# Editing a minibinder against a DinB family protein

The target is a DinB family protein, or possibly one domain of it, from a Saprospiraceae bacterium. The binding site combines a helical surface near its C-terminus with neighboring loops.

Target sequence: MELKSYLIHRYLETYEGNPWYGTAIRDIITRLTAEDLTQFLPHTEKQLGQIIQHMLAWREYTLAHLKGQDDYRLDVNSPQDWPSPREWSEDLVHGLVEQMDQNQRELIQAIHEFPLNKLGEKVPGKNYSFAELMEGVYTHDIYHAGQLQLGWRILQQKSSS

Starting binder, 67 residues: SEELDEAKIQALRDYVIKGFFFDEDQIDVYLDDDGYFVIEFKDGMEFALSDEELDLLLKNDEEFLRQ

On the target, the site runs from Tyr143 through Gln147, Leu150, Arg153 and Ile154 to Gln157, with the His43 loop alongside. All structures and binding effects here are computed, and none has been tested experimentally.

Each design edits the template, meaning the best binder so far, beginning with the starting sequence.

## 1. What happens with serine in place of Gln26 and glycine in place of Val38?

Prediction: This design is expected to be a much weaker binder. The binder's Gln26 rests against target Tyr143, and its Val38 against target His43. Neither smaller replacement keeps a steady contact, and the binder docks differently. Glycine may also loosen the strand it occupies, but the edits' effects cannot be separated.

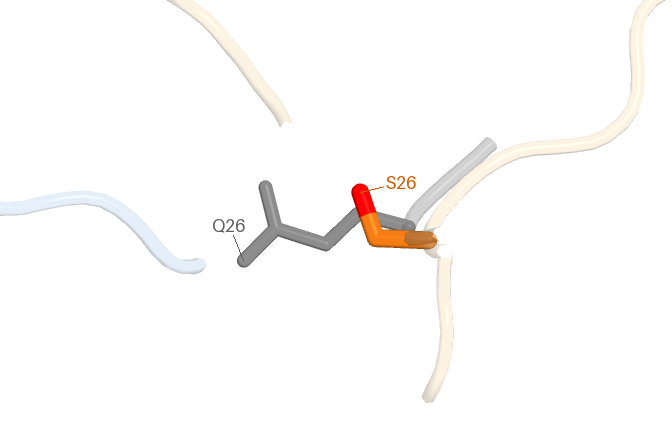
Serine in place of Gln26, with the old binder overlaid on the new pose, the old side chain gray and the new orange; target residues, blue in close-ups, are too distant to appear. These views use one predicted model apiece and draw its polar contacts as dashes; the discussion ignores those that don't recur across predictions.

## 2. What about asparagine in place of Asp32 and glutamine in place of Leu56?

Prediction: The pair is expected to enhance affinity. In the binder's first strand, position 32 loses its hydrogen bond to target His43, while the binder's Tyr36 gains one. In the second helix, Gln56 only grazes target Gln157, where leucine packed. Binder residues Phe41 and Met45 gain contacts with target Tyr143 and Gln147, respectively, though some backbone hydrogen bonds disappear. These trades do not clearly explain the gain or single out either edit. Both enter the template.

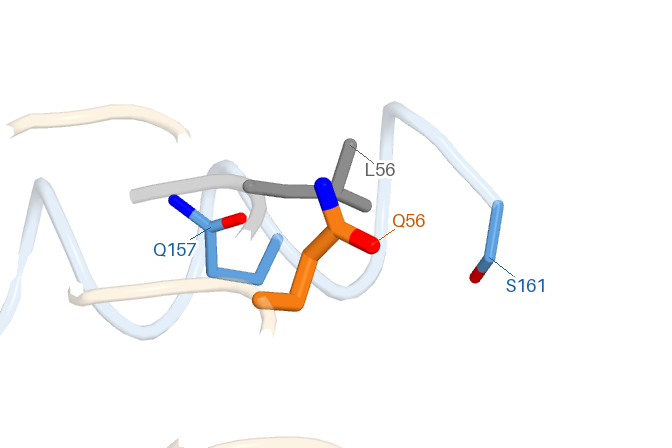
Glutamine in place of Leu56, near target Gln157 and Ser161.

## 3. Does serine in place of Asp25 matter?

Prediction: Affinity is expected to stay about the same. This binder loop position has no steady target contact with either side chain, which probably explains the indifference. The template keeps aspartate.

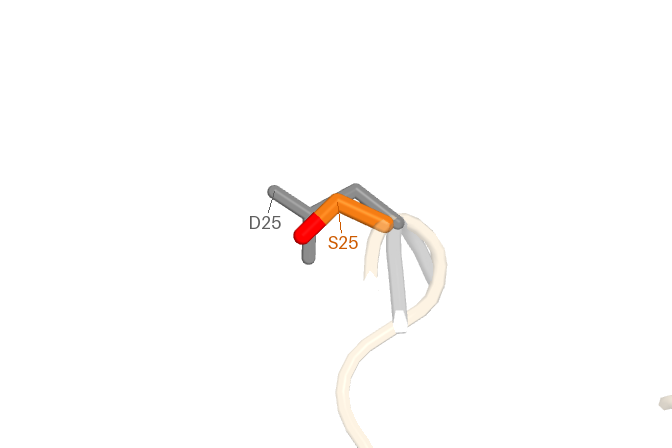
Serine in place of Asp25, with no target residue near enough to show.

## 4. How does histidine in place of Asp43 fare?

Prediction: A weaker binder is expected. The binder's loop residue Asp43 packs against target Tyr143 and hydrogen-bonds to target Gln147. Histidine loses both interactions, although it and the binder's Lys42 form backbone hydrogen bonds with Tyr143. A compact carboxylate seems to suit the glutamine's amide better than a bulkier ring does.

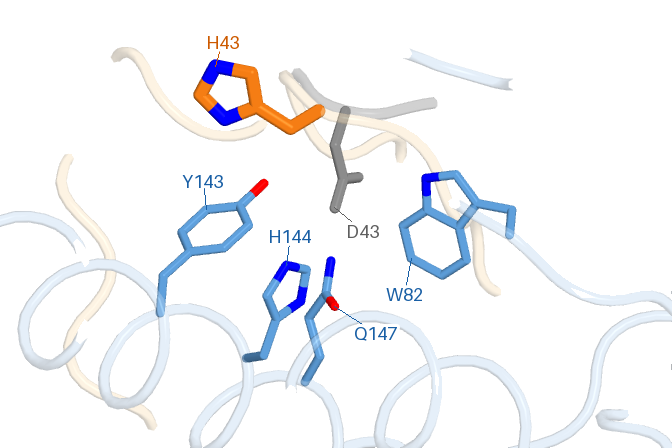
Histidine in place of Asp43, near target Trp82, Tyr143, His144 and Gln147.

## 5. What does tyrosine in place of Phe47 do?

Prediction: The edit is expected to reduce affinity. From the binder's third strand, Phe47 nestles among target Leu41, Gln147, Leu150, Gly151 and Ile154. Tyrosine keeps these neighbors, adds target Thr44 and hydrogen-bonds to the Gln147 backbone. However, the contacts gained in design 2 vanish as others form. Fitting a hydroxyl into this largely nonpolar pocket may cost more than its bond returns.

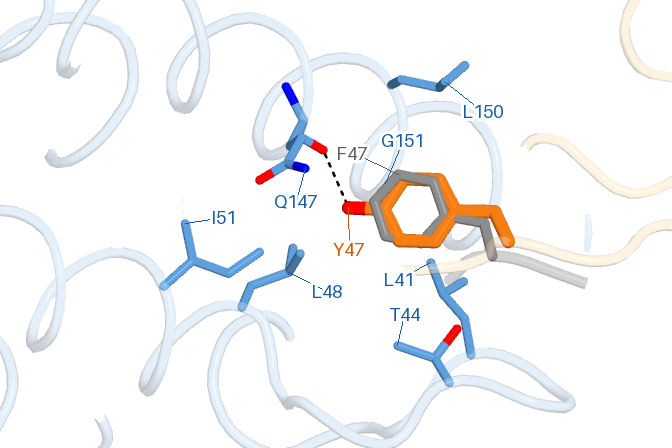
Tyrosine in place of Phe47, among target Leu41, Thr44, Gln147, Leu150 and Gly151.

## 6. And serine in place of Ala48?

Prediction: Little change in affinity is expected. Both small side chains lie against target His43 from the binder's third strand, and serine's hydroxyl finds no hydrogen bond across the interface. Alanine stays in the template.

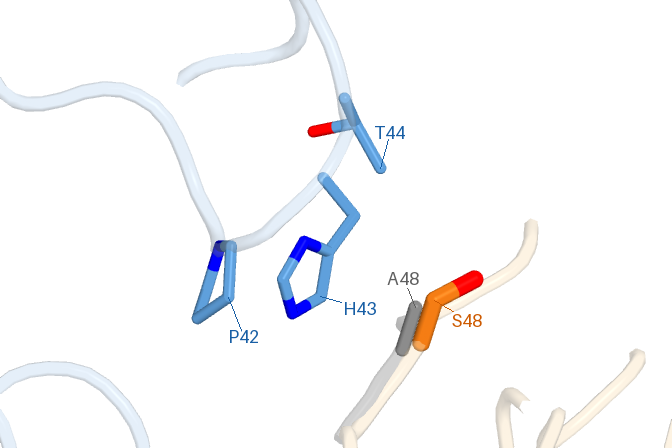
Serine in place of Ala48, beside target Pro42, His43 and Thr44.

## 7. What follows from histidine in place of Ala48 and tryptophan in place of Glu53?

Prediction: Together they are expected to make a weaker binder. The binder's His48 still touches target His43. In its second helix, Glu53 both packs against and hydrogen-bonds to that histidine, whereas tryptophan lies against target Pro42 and Ile154. Losing the polar partnership may be the cost, but either edit could be responsible.

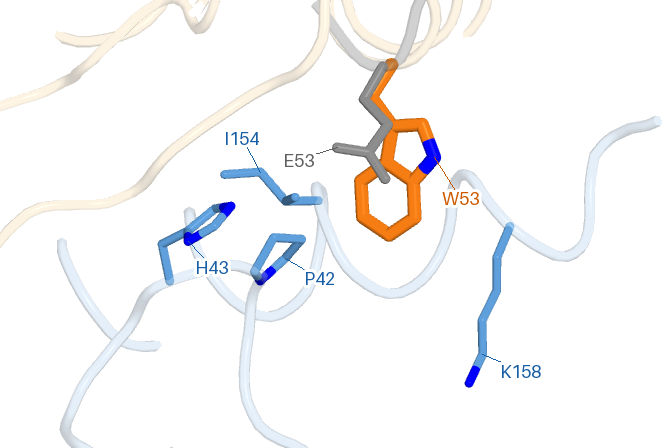
Tryptophan in place of Glu53, near target Pro42, His43, Ile154 and Lys158.

## 8. How about leucine in place of Phe22 and histidine in place of Leu57?

Prediction: These edits are expected to reduce affinity sharply. The binder's loop residue Phe22 covers target Tyr143, Gly146 and Gln147, while leucine reaches only Tyr143. In the second helix, His57 retains leucine's contacts with target Arg153 and Gln157 and adds Ile154. The pose shifts, possibly because both ends of the interface are disturbed at once.

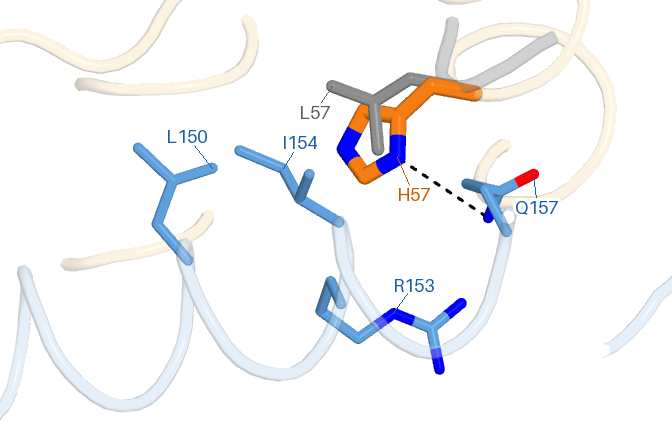
Histidine in place of Leu57, facing target Leu150, Arg153, Ile154 and Gln157.

## 9. What comes of leucine in place of Phe20 and arginine in place of Glu53?

Prediction: A far weaker binder is expected. In the binder's first helix, Leu20 keeps phenylalanine's contacts with target Gln149 and Leu150 but misses Arg153. The binder's Arg53 leaves target His43 and hydrogen-bonds to the backbone of target Gln157. Its Tyr36 also stops hydrogen-bonding to His43. Both the lost aromatic ring and the reversed charge could contribute.

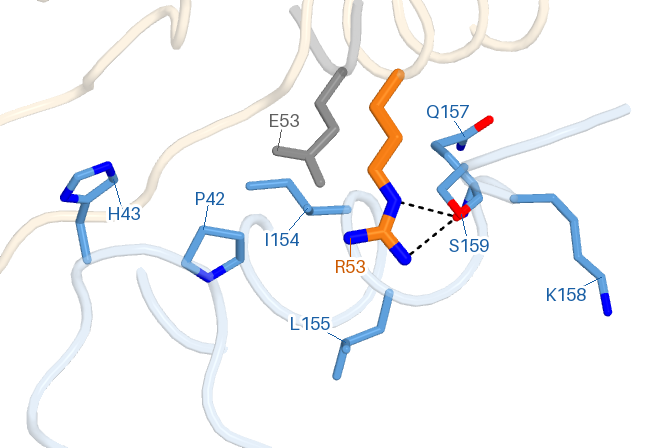
Arginine in place of Glu53, near target His43, Ile154, Gln157, Lys158 and Ser159.

## 10. What is the effect of glutamine in place of Leu49?

Prediction: Affinity is expected to fall steeply. Leu49, in the binder's third strand, meets target Ile154. Glutamine still touches it, but a polar amide is probably a poor partner for that hydrocarbon side chain. Contacts also rearrange farther away, with binder Phe22 leaving target Gln147 and binder Gln26 leaving target Tyr143.

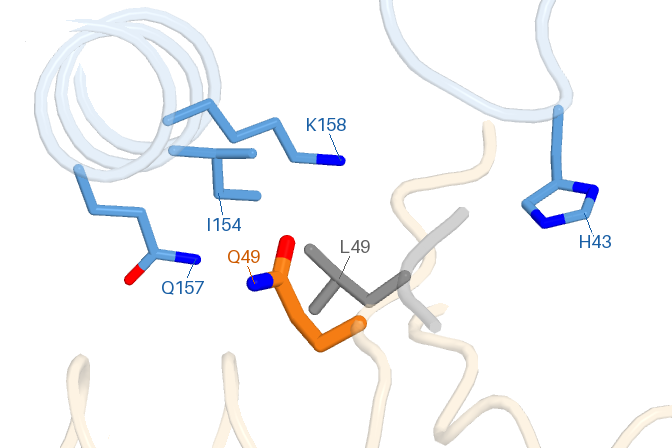
Glutamine in place of Leu49, near target His43, Ile154, Gln157 and Lys158.

## 11. What about glutamate in place of Met45 and leucine in place of Ala48?

Prediction: The result is expected to be a much weaker binder. In the template's third strand, Met45 fits among target Lys46, Ile51, Trp82 and Gln147, and Ala48 touches target His43. The edited binder cannot be placed reliably, so its contacts are unknown. Burying a charge beside isoleucine and tryptophan is a plausible penalty, though leucine may share the blame.

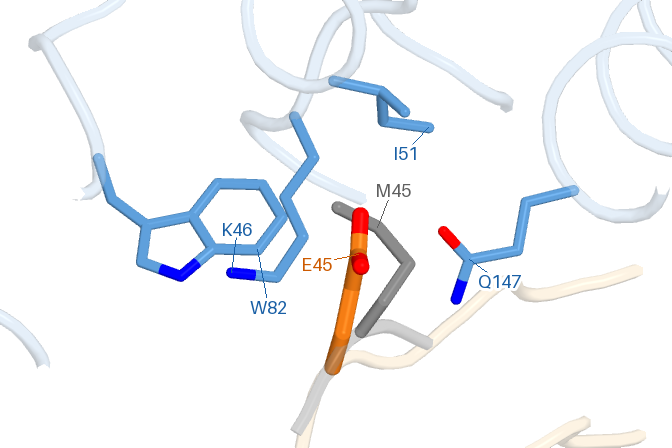
Glutamate in place of Met45, overlaid on the template's pose near target Lys46, Ile51, Trp82 and Gln147.

## 12. How does leucine in place of Phe22 do on its own?

Prediction: It is expected to reduce affinity. The binder's Leu22 touches target Tyr143 and Gly146 but loses Gln147. A flat ring probably covers the helix better where glycine leaves it exposed. The predicted loss is smaller than in design 8, suggesting that His57 added to the damage there.

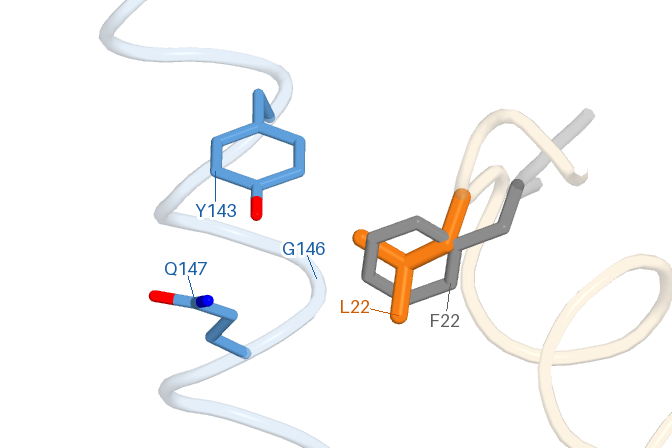
Leucine in place of Phe22, against target Tyr143, Gly146 and Gln147.

## 13. What happens with isoleucine in place of Ala48?

Prediction: This design is expected to be a stronger binder. Isoleucine keeps the contact with target His43 and extends to Thr44. Its branched side chain favors strands and may fit this target loop more snugly. Size alone is a doubtful explanation, since histidine and leucine here appeared in poorer designs, albeit with other edits. The binder's Tyr36 loses its hydrogen bond to His43 but still rests against it. Ile48 joins the template.

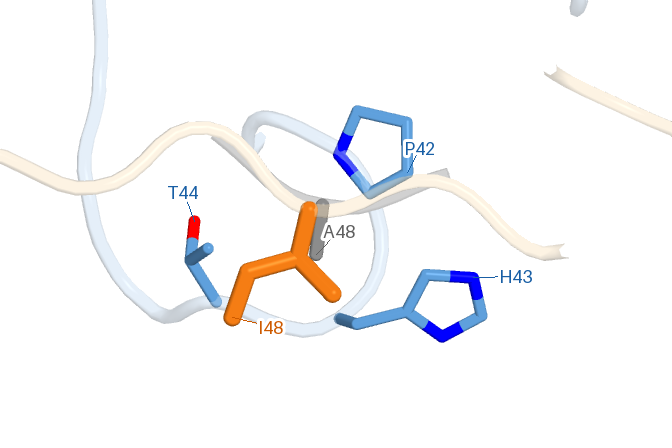
Isoleucine in place of Ala48, beside target Pro42, His43 and Thr44.

## 14. What do glycine in place of Phe47 and serine in place of Asp61 do?

Prediction: They are expected to reduce affinity greatly. Glycine removes the binder's ring from the pocket around target Leu150 and Gly151. Serine removes the charge with which the binder's second helix forms a salt bridge to target Arg153. No dependable docking arrangement emerges. The emptied pocket is a likely cause, but neither edit is tried alone.

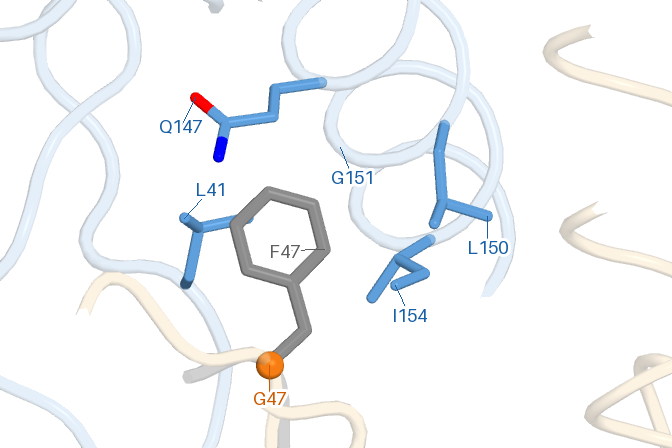
Glycine in place of Phe47, overlaid on the template's pose among target Leu41, Gln147, Leu150, Gly151 and Ile154.

## 15. How does glutamate in place of Tyr36 fare?

Prediction: A much weaker binder is expected. Tyr36, in the binder's second strand, leans against target His43. Glutamate makes no lasting target contact, and the binder adopts another pose. The aromatic ring apparently supports this edge of the interface in a way that a flexible, charged side chain cannot.

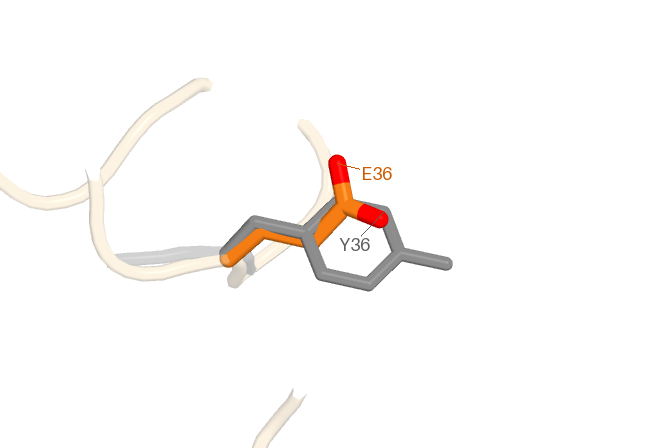
Glutamate in place of Tyr36, with the old binder overlaid on the new pose and no target residue close enough to show.

## 16. And asparagine in place of Leu49?

Prediction: This edit is expected to reduce affinity substantially. The binder's Asn49 loses leucine's contact with target Ile154, and the pose changes. Together with the glutamine in design 10, this suggests that the position needs nonpolar character as well as reach.

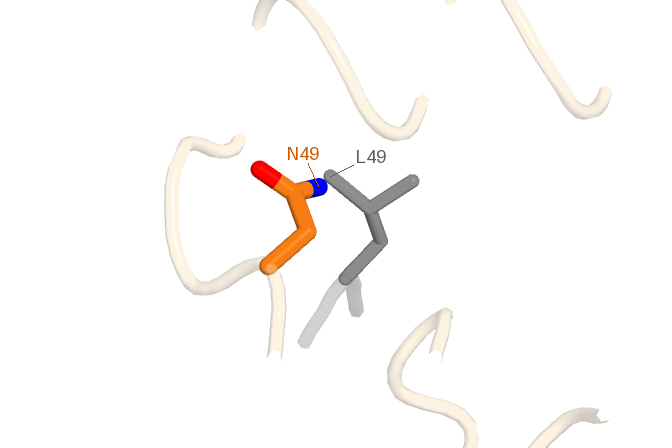
Asparagine in place of Leu49, with the old binder overlaid on the new pose and no target residue within view.

## 17. Does serine in place of Asn60 make a difference?

Prediction: Affinity is expected to be essentially unchanged. From the binder's second helix, either side chain hydrogen-bonds to target Gln157, so the two seem interchangeable. The template keeps asparagine.

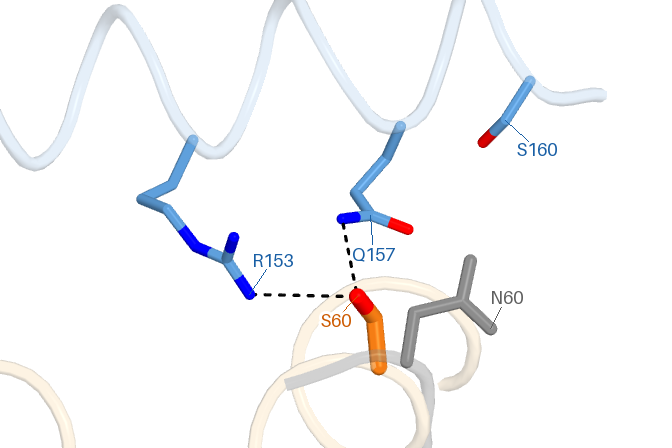
Serine in place of Asn60, near target Arg153, Gln157 and Ser160.

## The best design overall

Design 13 carries asparagine in place of Asp32, isoleucine in place of Ala48 and glutamine in place of Leu56. It is expected to be a much stronger binder than the starting sequence, and its interface is modeled with confidence.

Final sequence: SEELDEAKIQALRDYVIKGFFFDEDQIDVYLNDDGYFVIEFKDGMEFILSDEELDQLLKNDEEFLRQ

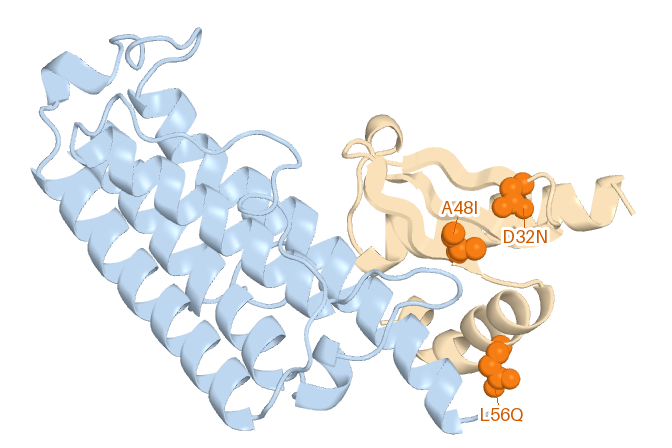
The final complex, with the target pale blue, the binder pale orange and side chains that differ from the start as orange spheres.

## What this target wants from a binder

The predictions favor a nonpolar center on the binder: Phe47 in the pocket by target Leu150 and Gly151, Leu49 against target Ile154, and Phe22 over target Gly146. At the target's His43 loop, they favor the binder's aromatic Tyr36 and branched Ile48. At target Gln147, they favor the binder's small, hydrogen-bonding Asp43.

The binder's nonpolar Phe20, Met45 and Leu57 and acidic Glu53 and Asp61 also look worth keeping, as do Gln26 and Val38, though each was changed only in a pair. Its positions 25 and 60 tolerate serine.

The predictions argue against polar amides at binder position 49, an added hydroxyl on the ring at 47, histidine at 43, and giving up the rings at 22 or 36. On this surface, a new hydrogen bond alone is a poor guide to a better design.